# Mutating a nanobody against a VbhA antitoxin domain

The target, an antitoxin VbhA domain-containing protein (possibly one domain of it): MNVHSRRPDRSPEAIEKRRKAVEQARAANIRQGYVHDPVLEAANARYVAGDITTEEFREEMLARFKRA

The starting binder, a nanobody (VHH): EVQLVESGGGVVQPGGSLRLSCAASGFTSDNDDSYWYRQAAGIERELIASIEDDGTIRYVDSVKGRFTISRDNSENTMYLQMNSLRAEDTGLYYCAKFVRLDDDDDDDDDVYAEVWGQGTLVTVSS

Structure prediction before any mutation:
Amino acid sequence: MNVHSRRPDRSPEAIEKRRKAVEQARAANIRQGYVHDPVLEAANARYVAGDITTEEFREEMLARFKRA
Amino acid sequence: EVQLVESGGGVVQPGGSLRLSCAASGFTSDNDDSYWYRQAAGIERELIASIEDDGTIRYVDSVKGRFTISRDNSENTMYLQMNSLRAEDTGLYYCAKFVRLDDDDDDDDDVYAEVWGQGTLVTVSS
Repeated sequence: MNVHSRRPDRSPEAIEKRRKAVEQARAANIRQGYVHDPVLEAANARYVAGDITTEEFREEMLARFKRA
Repeated sequence: EVQLVESGGGVVQPGGSLRLSCAASGFTSDNDDSYWYRQAAGIERELIASIEDDGTIRYVDSVKGRFTISRDNSENTMYLQMNSLRAEDTGLYYCAKFVRLDDDDDDDDDVYAEVWGQGTLVTVSS
């Protein structure tokens, strides 16, 4: 068992579920005047694909304090 | 549908105070991380304060001691109390939340995304 490389479920069903959520949020953000944020968009794509876990996604959003 | 709406911005003198609100709708606020960003003209958005789902609060140094983030879970609303305002605090203030958007009750299938408000303008001028 490889605990260092755990990946989210990459089945088509799981990817589609994450894609729907990300697209729903993006649509709401665009209606509110969202300006393209390349950090968020890259994290969105990786989360949808299953390249990062929910916890990793959350930590990337918080890490902006350390990069500002 | 999922929405965040900021309010409370305005024009104040240096040394003044404002309280910003971020009202959320279309989702529960459980297990949410919440953020305040600001953006001055010509610079990138800056994350200035956060409150995590477990209540952990963080600020950038430039606002620490002057700004206080809080939330009211019963009203699904987050606040930013801004005291001792300075000209450098002028900008658009956005709330954002990392939220669960899953319609299912199945915890194994929870999905998350970051949602933003449209911003509220704060102008500090003498």

The site is largely helical. The target presents basic side chains at K17, R18, R58 and R64, small alanines at A21 and A25, and a hydrophobic surface formed by F57, M61, L62 and F65. The nanobody meets it with a long, acidic CDR3, helped by CDR1, CDR2 and the framework.

Numbering is sequential along each chain and follows no antibody scheme. All structures and effects on binding are computed, not measured. Mutations are always in the binder, and each design is compared with the template, the best design so far.

## F98D, V111K and V115S

With F98D, V111K and V115S, the design ranks far lower than the starting template. In the template's CDR3, F98 lies against target T54, F57 and R58, V111 against target K17, R18 and A21, and V115 against target A25. Making all three polar or charged plausibly costs hydrophobic packing, but there is no reliable pose to confirm this.

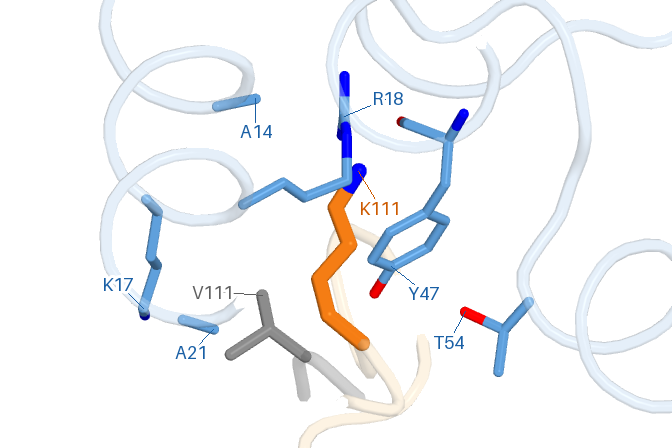
V111K, laid onto the earlier pose near target K17, R18 and A21, with the old side chain gray, the new one orange and target residues blue. Here and below, any dashes link polar atoms that lie close in one sampled model; some don't hold up in repeat predictions, and the text doesn't count them.

## V115T

V115T alone is predicted to be severely damaging. Threonine keeps roughly the shape of valine but replaces a methyl with a hydroxyl. The variant cannot be placed confidently; one inference is that the methyl of target A25 offers a polar group nothing in return for lost water.

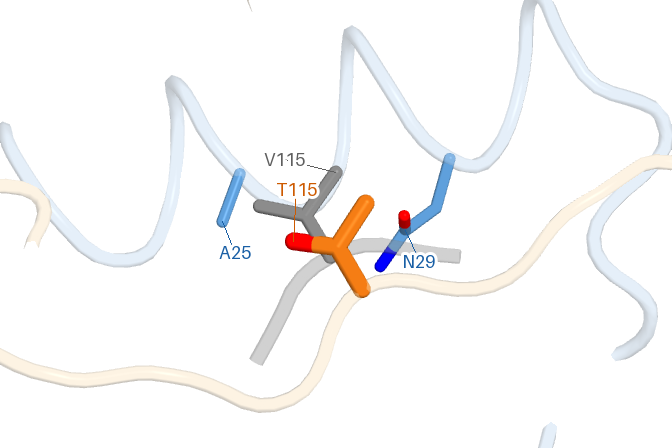
V115T beside target A25 and N29.

## D109I and V115K

Pairing D109I with V115K makes the modelled interaction weaker. CDR3 gives up the carboxylate that pairs with target K17, and a long, charged side chain replaces the valine on target A25. The new pose is uncertain, and either mutation could be responsible.

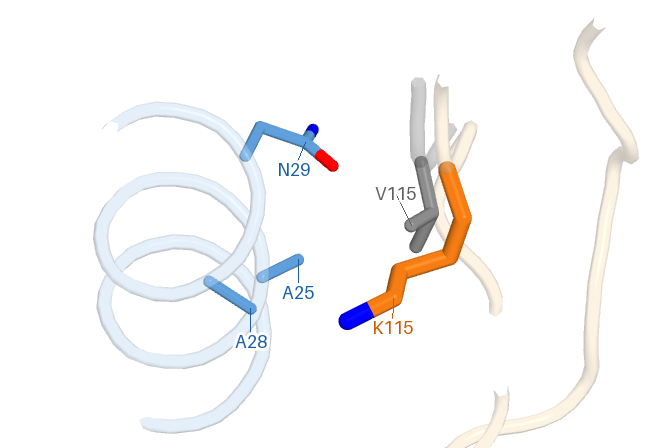
V115K with target A25, A28 and N29.

## Y35I, D102E and V111W

The design carrying Y35I, D102E and V111W ranks lower. In the template, Y35 of CDR1 touches target L62, while binder D102 and V111 both meet target K17. Tryptophan may be too bulky there, although three mutations and no dependable pose leave the cause open.

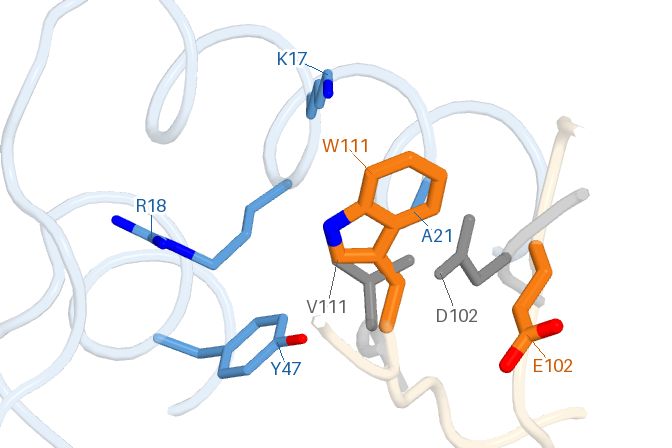
V111W and D102E near target K17, R18, A21 and Y47.

## D53S and A113G

Together, D53S and A113G are predicted to be advantageous. CDR2 position 53 loses its salt bridge to target R58. In CDR3, A113 grazes target A21, V22, A25 and F57, whereas glycine only brushes A25.

Elsewhere, binder V2 gains packing with target A28 and a backbone hydrogen bond to target R31, and binder R45 replaces L47 in packing against target F65. Removing a methyl may let the nanobody settle differently, but neither mutation is tested alone. Both enter the template.

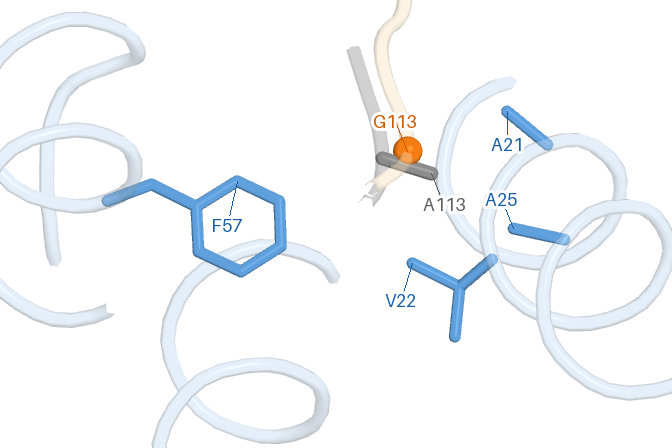
A113G among target A21, V22, A25 and F57.

## D33M, D103S and V111E

D33M, D103S and V111E leave the ranking about level. In CDR1, methionine loses the salt bridge to target R58 but still lies against it and reaches target L62. Binder E111 keeps target K17 and R18 while losing A21, and position 103 has no lasting contact either way. Gains and losses may cancel, and the template stays.

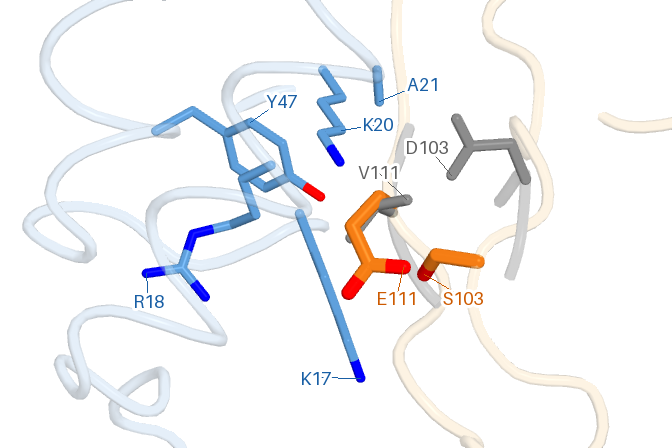
V111E and D103S near target K17, R18, K20 and A21.

## N31D, V99T and G113A

With N31D, V99T and G113A, the modelled interaction gets weaker. Binder positions 31 and 99 hold no steady contact before or after. The restored alanine skims target A21, A25 and F57, and binder V2 loses target A28. This fits a preference for glycine at 113 without isolating it.

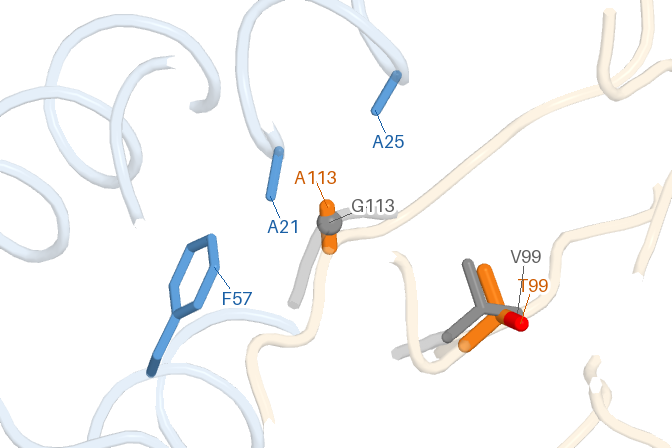
G113A and V99T with target A21, A25 and F57.

## D109E

D109E is predicted to be tolerated, with little change in rank. The CDR3 aspartate rests against target K17 and pairs with its charge, while the longer glutamate pairs with target R18 instead. One basic partner seems as useful as the other. The template keeps D109.

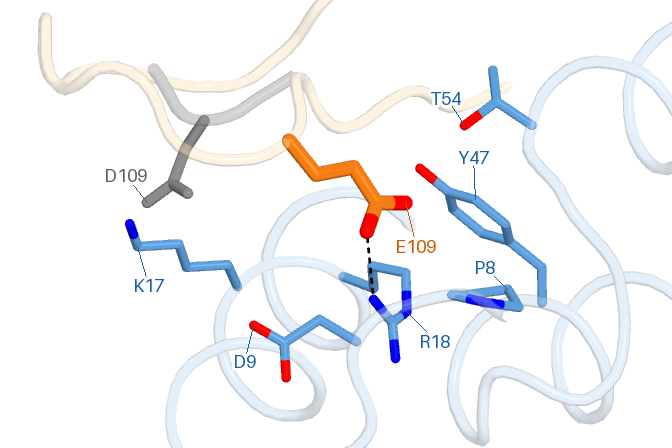
D109E near target D9, K17 and R18.

## F98L

F98L ranks lower. Leucine retains contact with target F57 and R58 but no longer reaches T54, and binder E114 loses its salt bridge to target R64. The broad aromatic ring probably covers this surface better than a smaller aliphatic group.

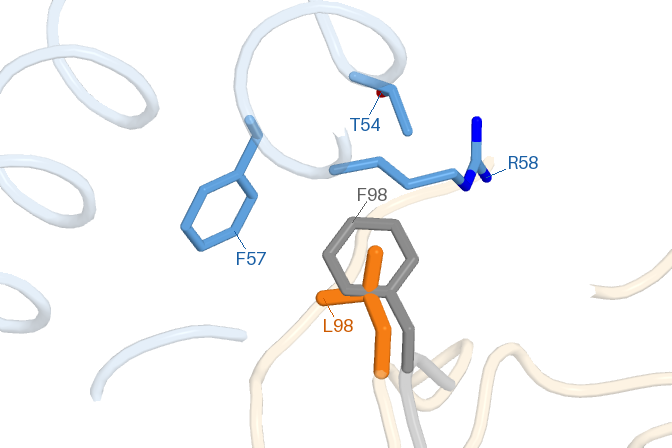
F98L against target T54, F57 and R58.

## F98W, D104Y and V111E

The combination of F98W, D104Y and V111E is predicted to be highly damaging. No trustworthy pose emerges. Since V111E appears earlier in a tolerated design, suspicion falls on the larger ring at 98 or on removing the salt bridge between binder D104 and target K17.

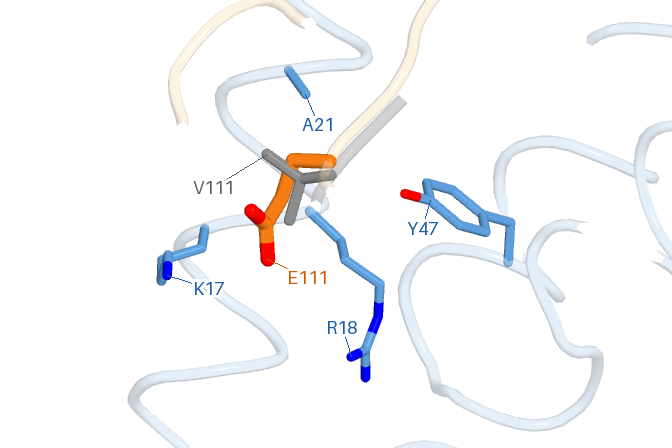
V111E beside target K17, R18, A21 and Y47.

## F98Y, L101P and Y112F

After F98Y, L101P and Y112F, the modelled interaction is about as strong as before. Binder Y98 keeps target F57 and R58 and hydrogen-bonds to the backbone of target T54. Position 101 moves from target A21, Q24 and A25 to T54. Position 112 trades its backbone hydrogen bond to target Y47 for one to target A21 and packs more widely. CDR3 apparently finds a comparable arrangement, which is not carried forward.

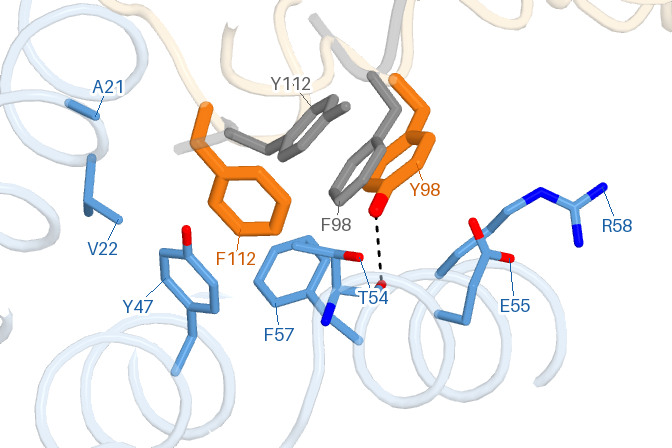
Y112F and F98Y among target A21, Y47, T54, F57 and R58.

## D30S, S53D and R100I

D30S, S53D and R100I send the design far down the ranking. None of these positions holds a steady target contact in the template, and the variant's pose is unresolved, so contacts do not explain the drop. All three mutations are discarded.

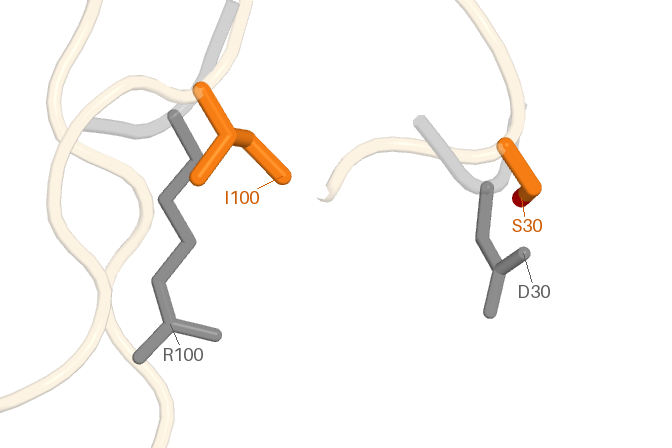
R100I and D30S, with no target residue close enough to be drawn.

## Y35G, E52L and Y112W

With Y35G, E52L and Y112W, the modelled interaction gets much weaker. Glycine removes the CDR1 ring from target L62, which L52 of CDR2 now touches. Binder W112 preserves the tyrosine's contacts with target Y47 and T54, but binder F98 loses T54, and framework contacts around target F65 shift. The missing ring and the larger one are both possible causes.

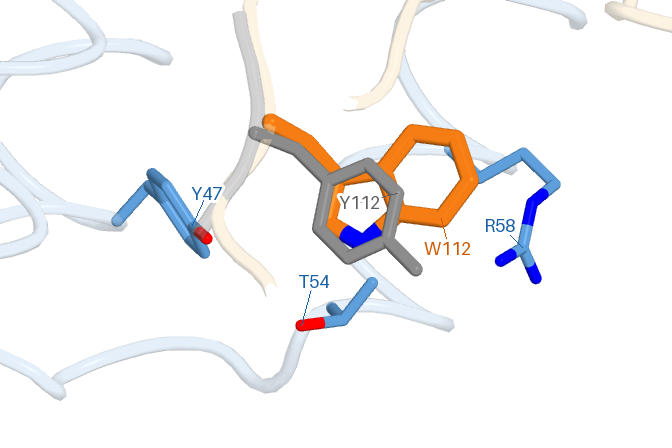
Y112W with target Y47, T54 and R58.

## V111A

On its own, V111A ranks higher. Alanine still sits against target K17 and R18, whose long side chains offer nonpolar stems, and gives up target A21. A compact residue may fit more easily here, although the contacts alone do not explain the gain. V111A joins D53S and A113G in the template.

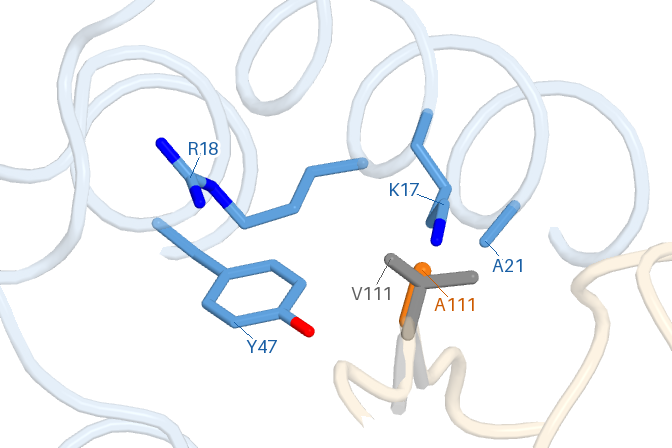
V111A near target K17, R18, A21 and Y47.

## S29D, L101F and D105P

S29D, L101F and D105P are predicted to be tolerated, with no clear gain. Phenylalanine covers target A21, Q24 and A25 just as leucine does, and binder positions 29 and 105 remain without stable partners. The template is unchanged.

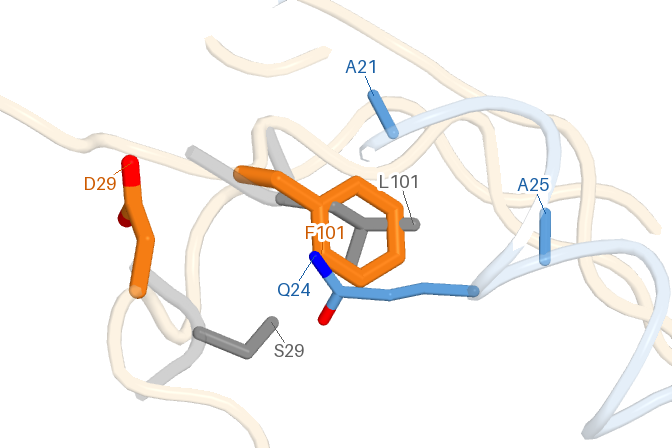
L101F and S29D, with target A21, Q24 and A25.

## L101F

L101F by itself also ranks about level with the template. It meets the same target residues, although binder D33 loses its packing against target R58. This patch appears to accept either hydrophobic side chain, and leucine is retained.

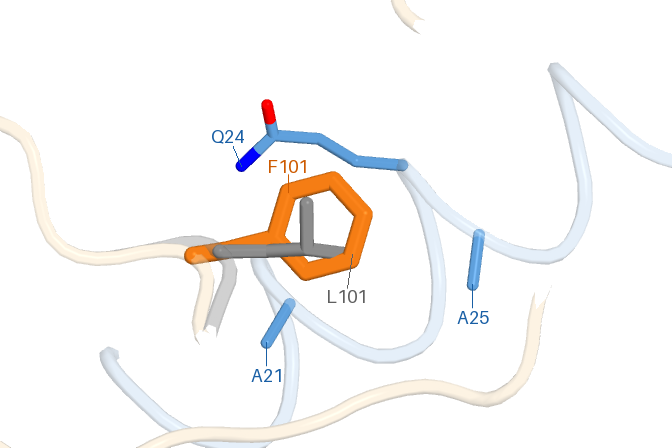
L101F against target A21, Q24 and A25.

## V115W

V115W makes the modelled interaction far weaker. Tryptophan spreads from target A25 onto Q24 and A28, but other contacts disappear: binder L4 loses its backbone hydrogen bond to target Q32, L101 leaves target A25, and A111 leaves target R18. The bulky ring probably props the interface apart, so more contact at one position can mean a poorer fit overall.

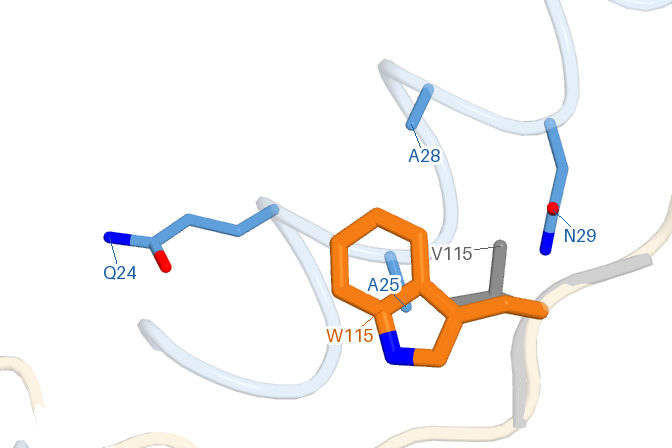
V115W with target Q24, A25, A28 and N29.

## G113L and V115Y

G113L combined with V115Y ranks far lower. Both mutations enlarge CDR3 residues that face target A25. Crowding against that helix is a reasonable inference, though the complex cannot be modelled with confidence.

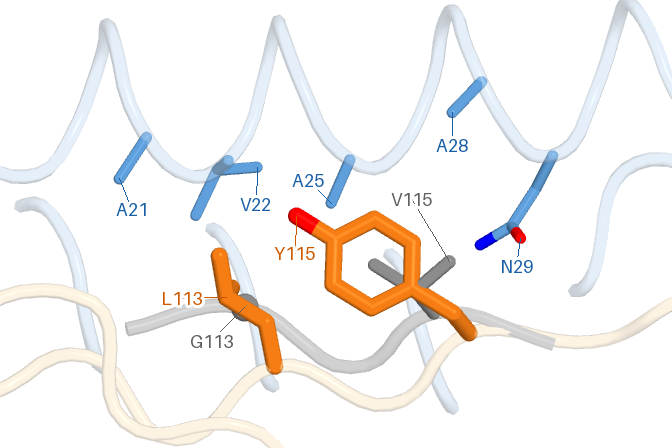
V115Y and G113L near target A21, V22, A25, A28 and N29.

## D30S, R58K and E114M

D30S, R58K and E114M make the modelled interaction stronger. The binder's positions 30 and 58, in CDR1 and CDR2, have no steady target contact before or after. In this template, E114 touches target M61 and makes a backbone hydrogen bond to target N29, without its original salt bridge.

Methionine keeps both contacts and adds target L62, while binder W116 gains target L40. A nonpolar side chain on this hydrophobic surface is a plausible explanation, although E114M is not tested alone. All three mutations are kept.

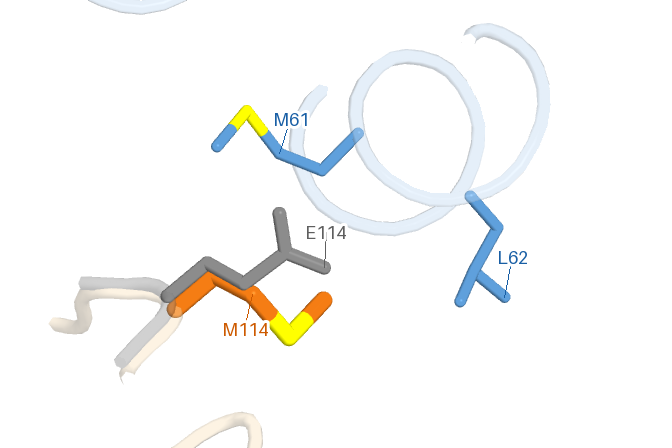
E114M against target M61 and L62.

## The final design

The best design overall: EVQLVESGGGVVQPGGSLRLSCAASGFTSSNDDSYWYRQAAGIERELIASIESDGTIKYVDSVKGRFTISRDNSENTMYLQMNSLRAEDTGLYYCAKFVRLDDDDDDDDDAYGMVWGQGTLVTVSS

It carries D30S, D53S, R58K, V111A, A113G and E114M, ranks far higher than the start, and has a confidently predicted interface.

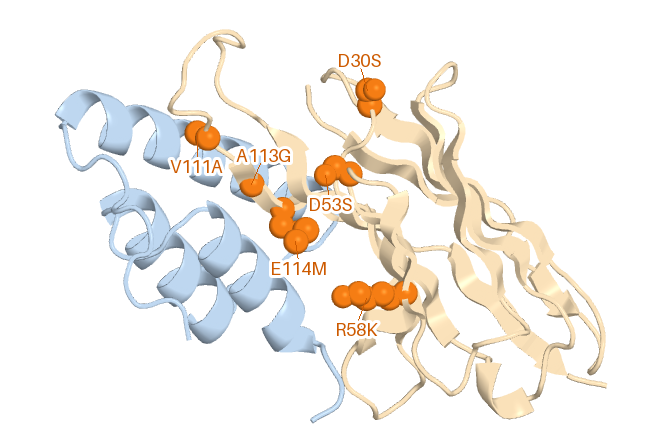
The whole final complex, with the target pale blue, the binder pale orange and side chains that differ from the start as orange spheres.

## What this target wants from a binder

The predictions favor a CDR3 that lies close to the target helix running through K17, A21 and A25. That means valine at binder position 115, alanine at 111 and probably glycine at 113. Larger hydrophobic groups suit other binder positions: phenylalanine, or perhaps tyrosine, at 98 against target F57 and R58; leucine or phenylalanine at 101; and probably methionine at 114 against target M61 and L62.

Around this core, the favored model pairs binder D33 with target R58 and an acidic CDR3 residue with target K17. Binder Y112 makes a backbone hydrogen bond to target Y47, as M114 and W116 do to target N29. Binder Y35 covers target L62, and framework Y37, R45 and W116 meet target F65.

The predictions argue most clearly against polarity or bulk at binder position 115, and against shrinking F98 to leucine. More tentatively, since the evidence comes from combined mutations, they discourage enlarging 113, removing the ring at 35, and placing tryptophan at 98, 111 or 112.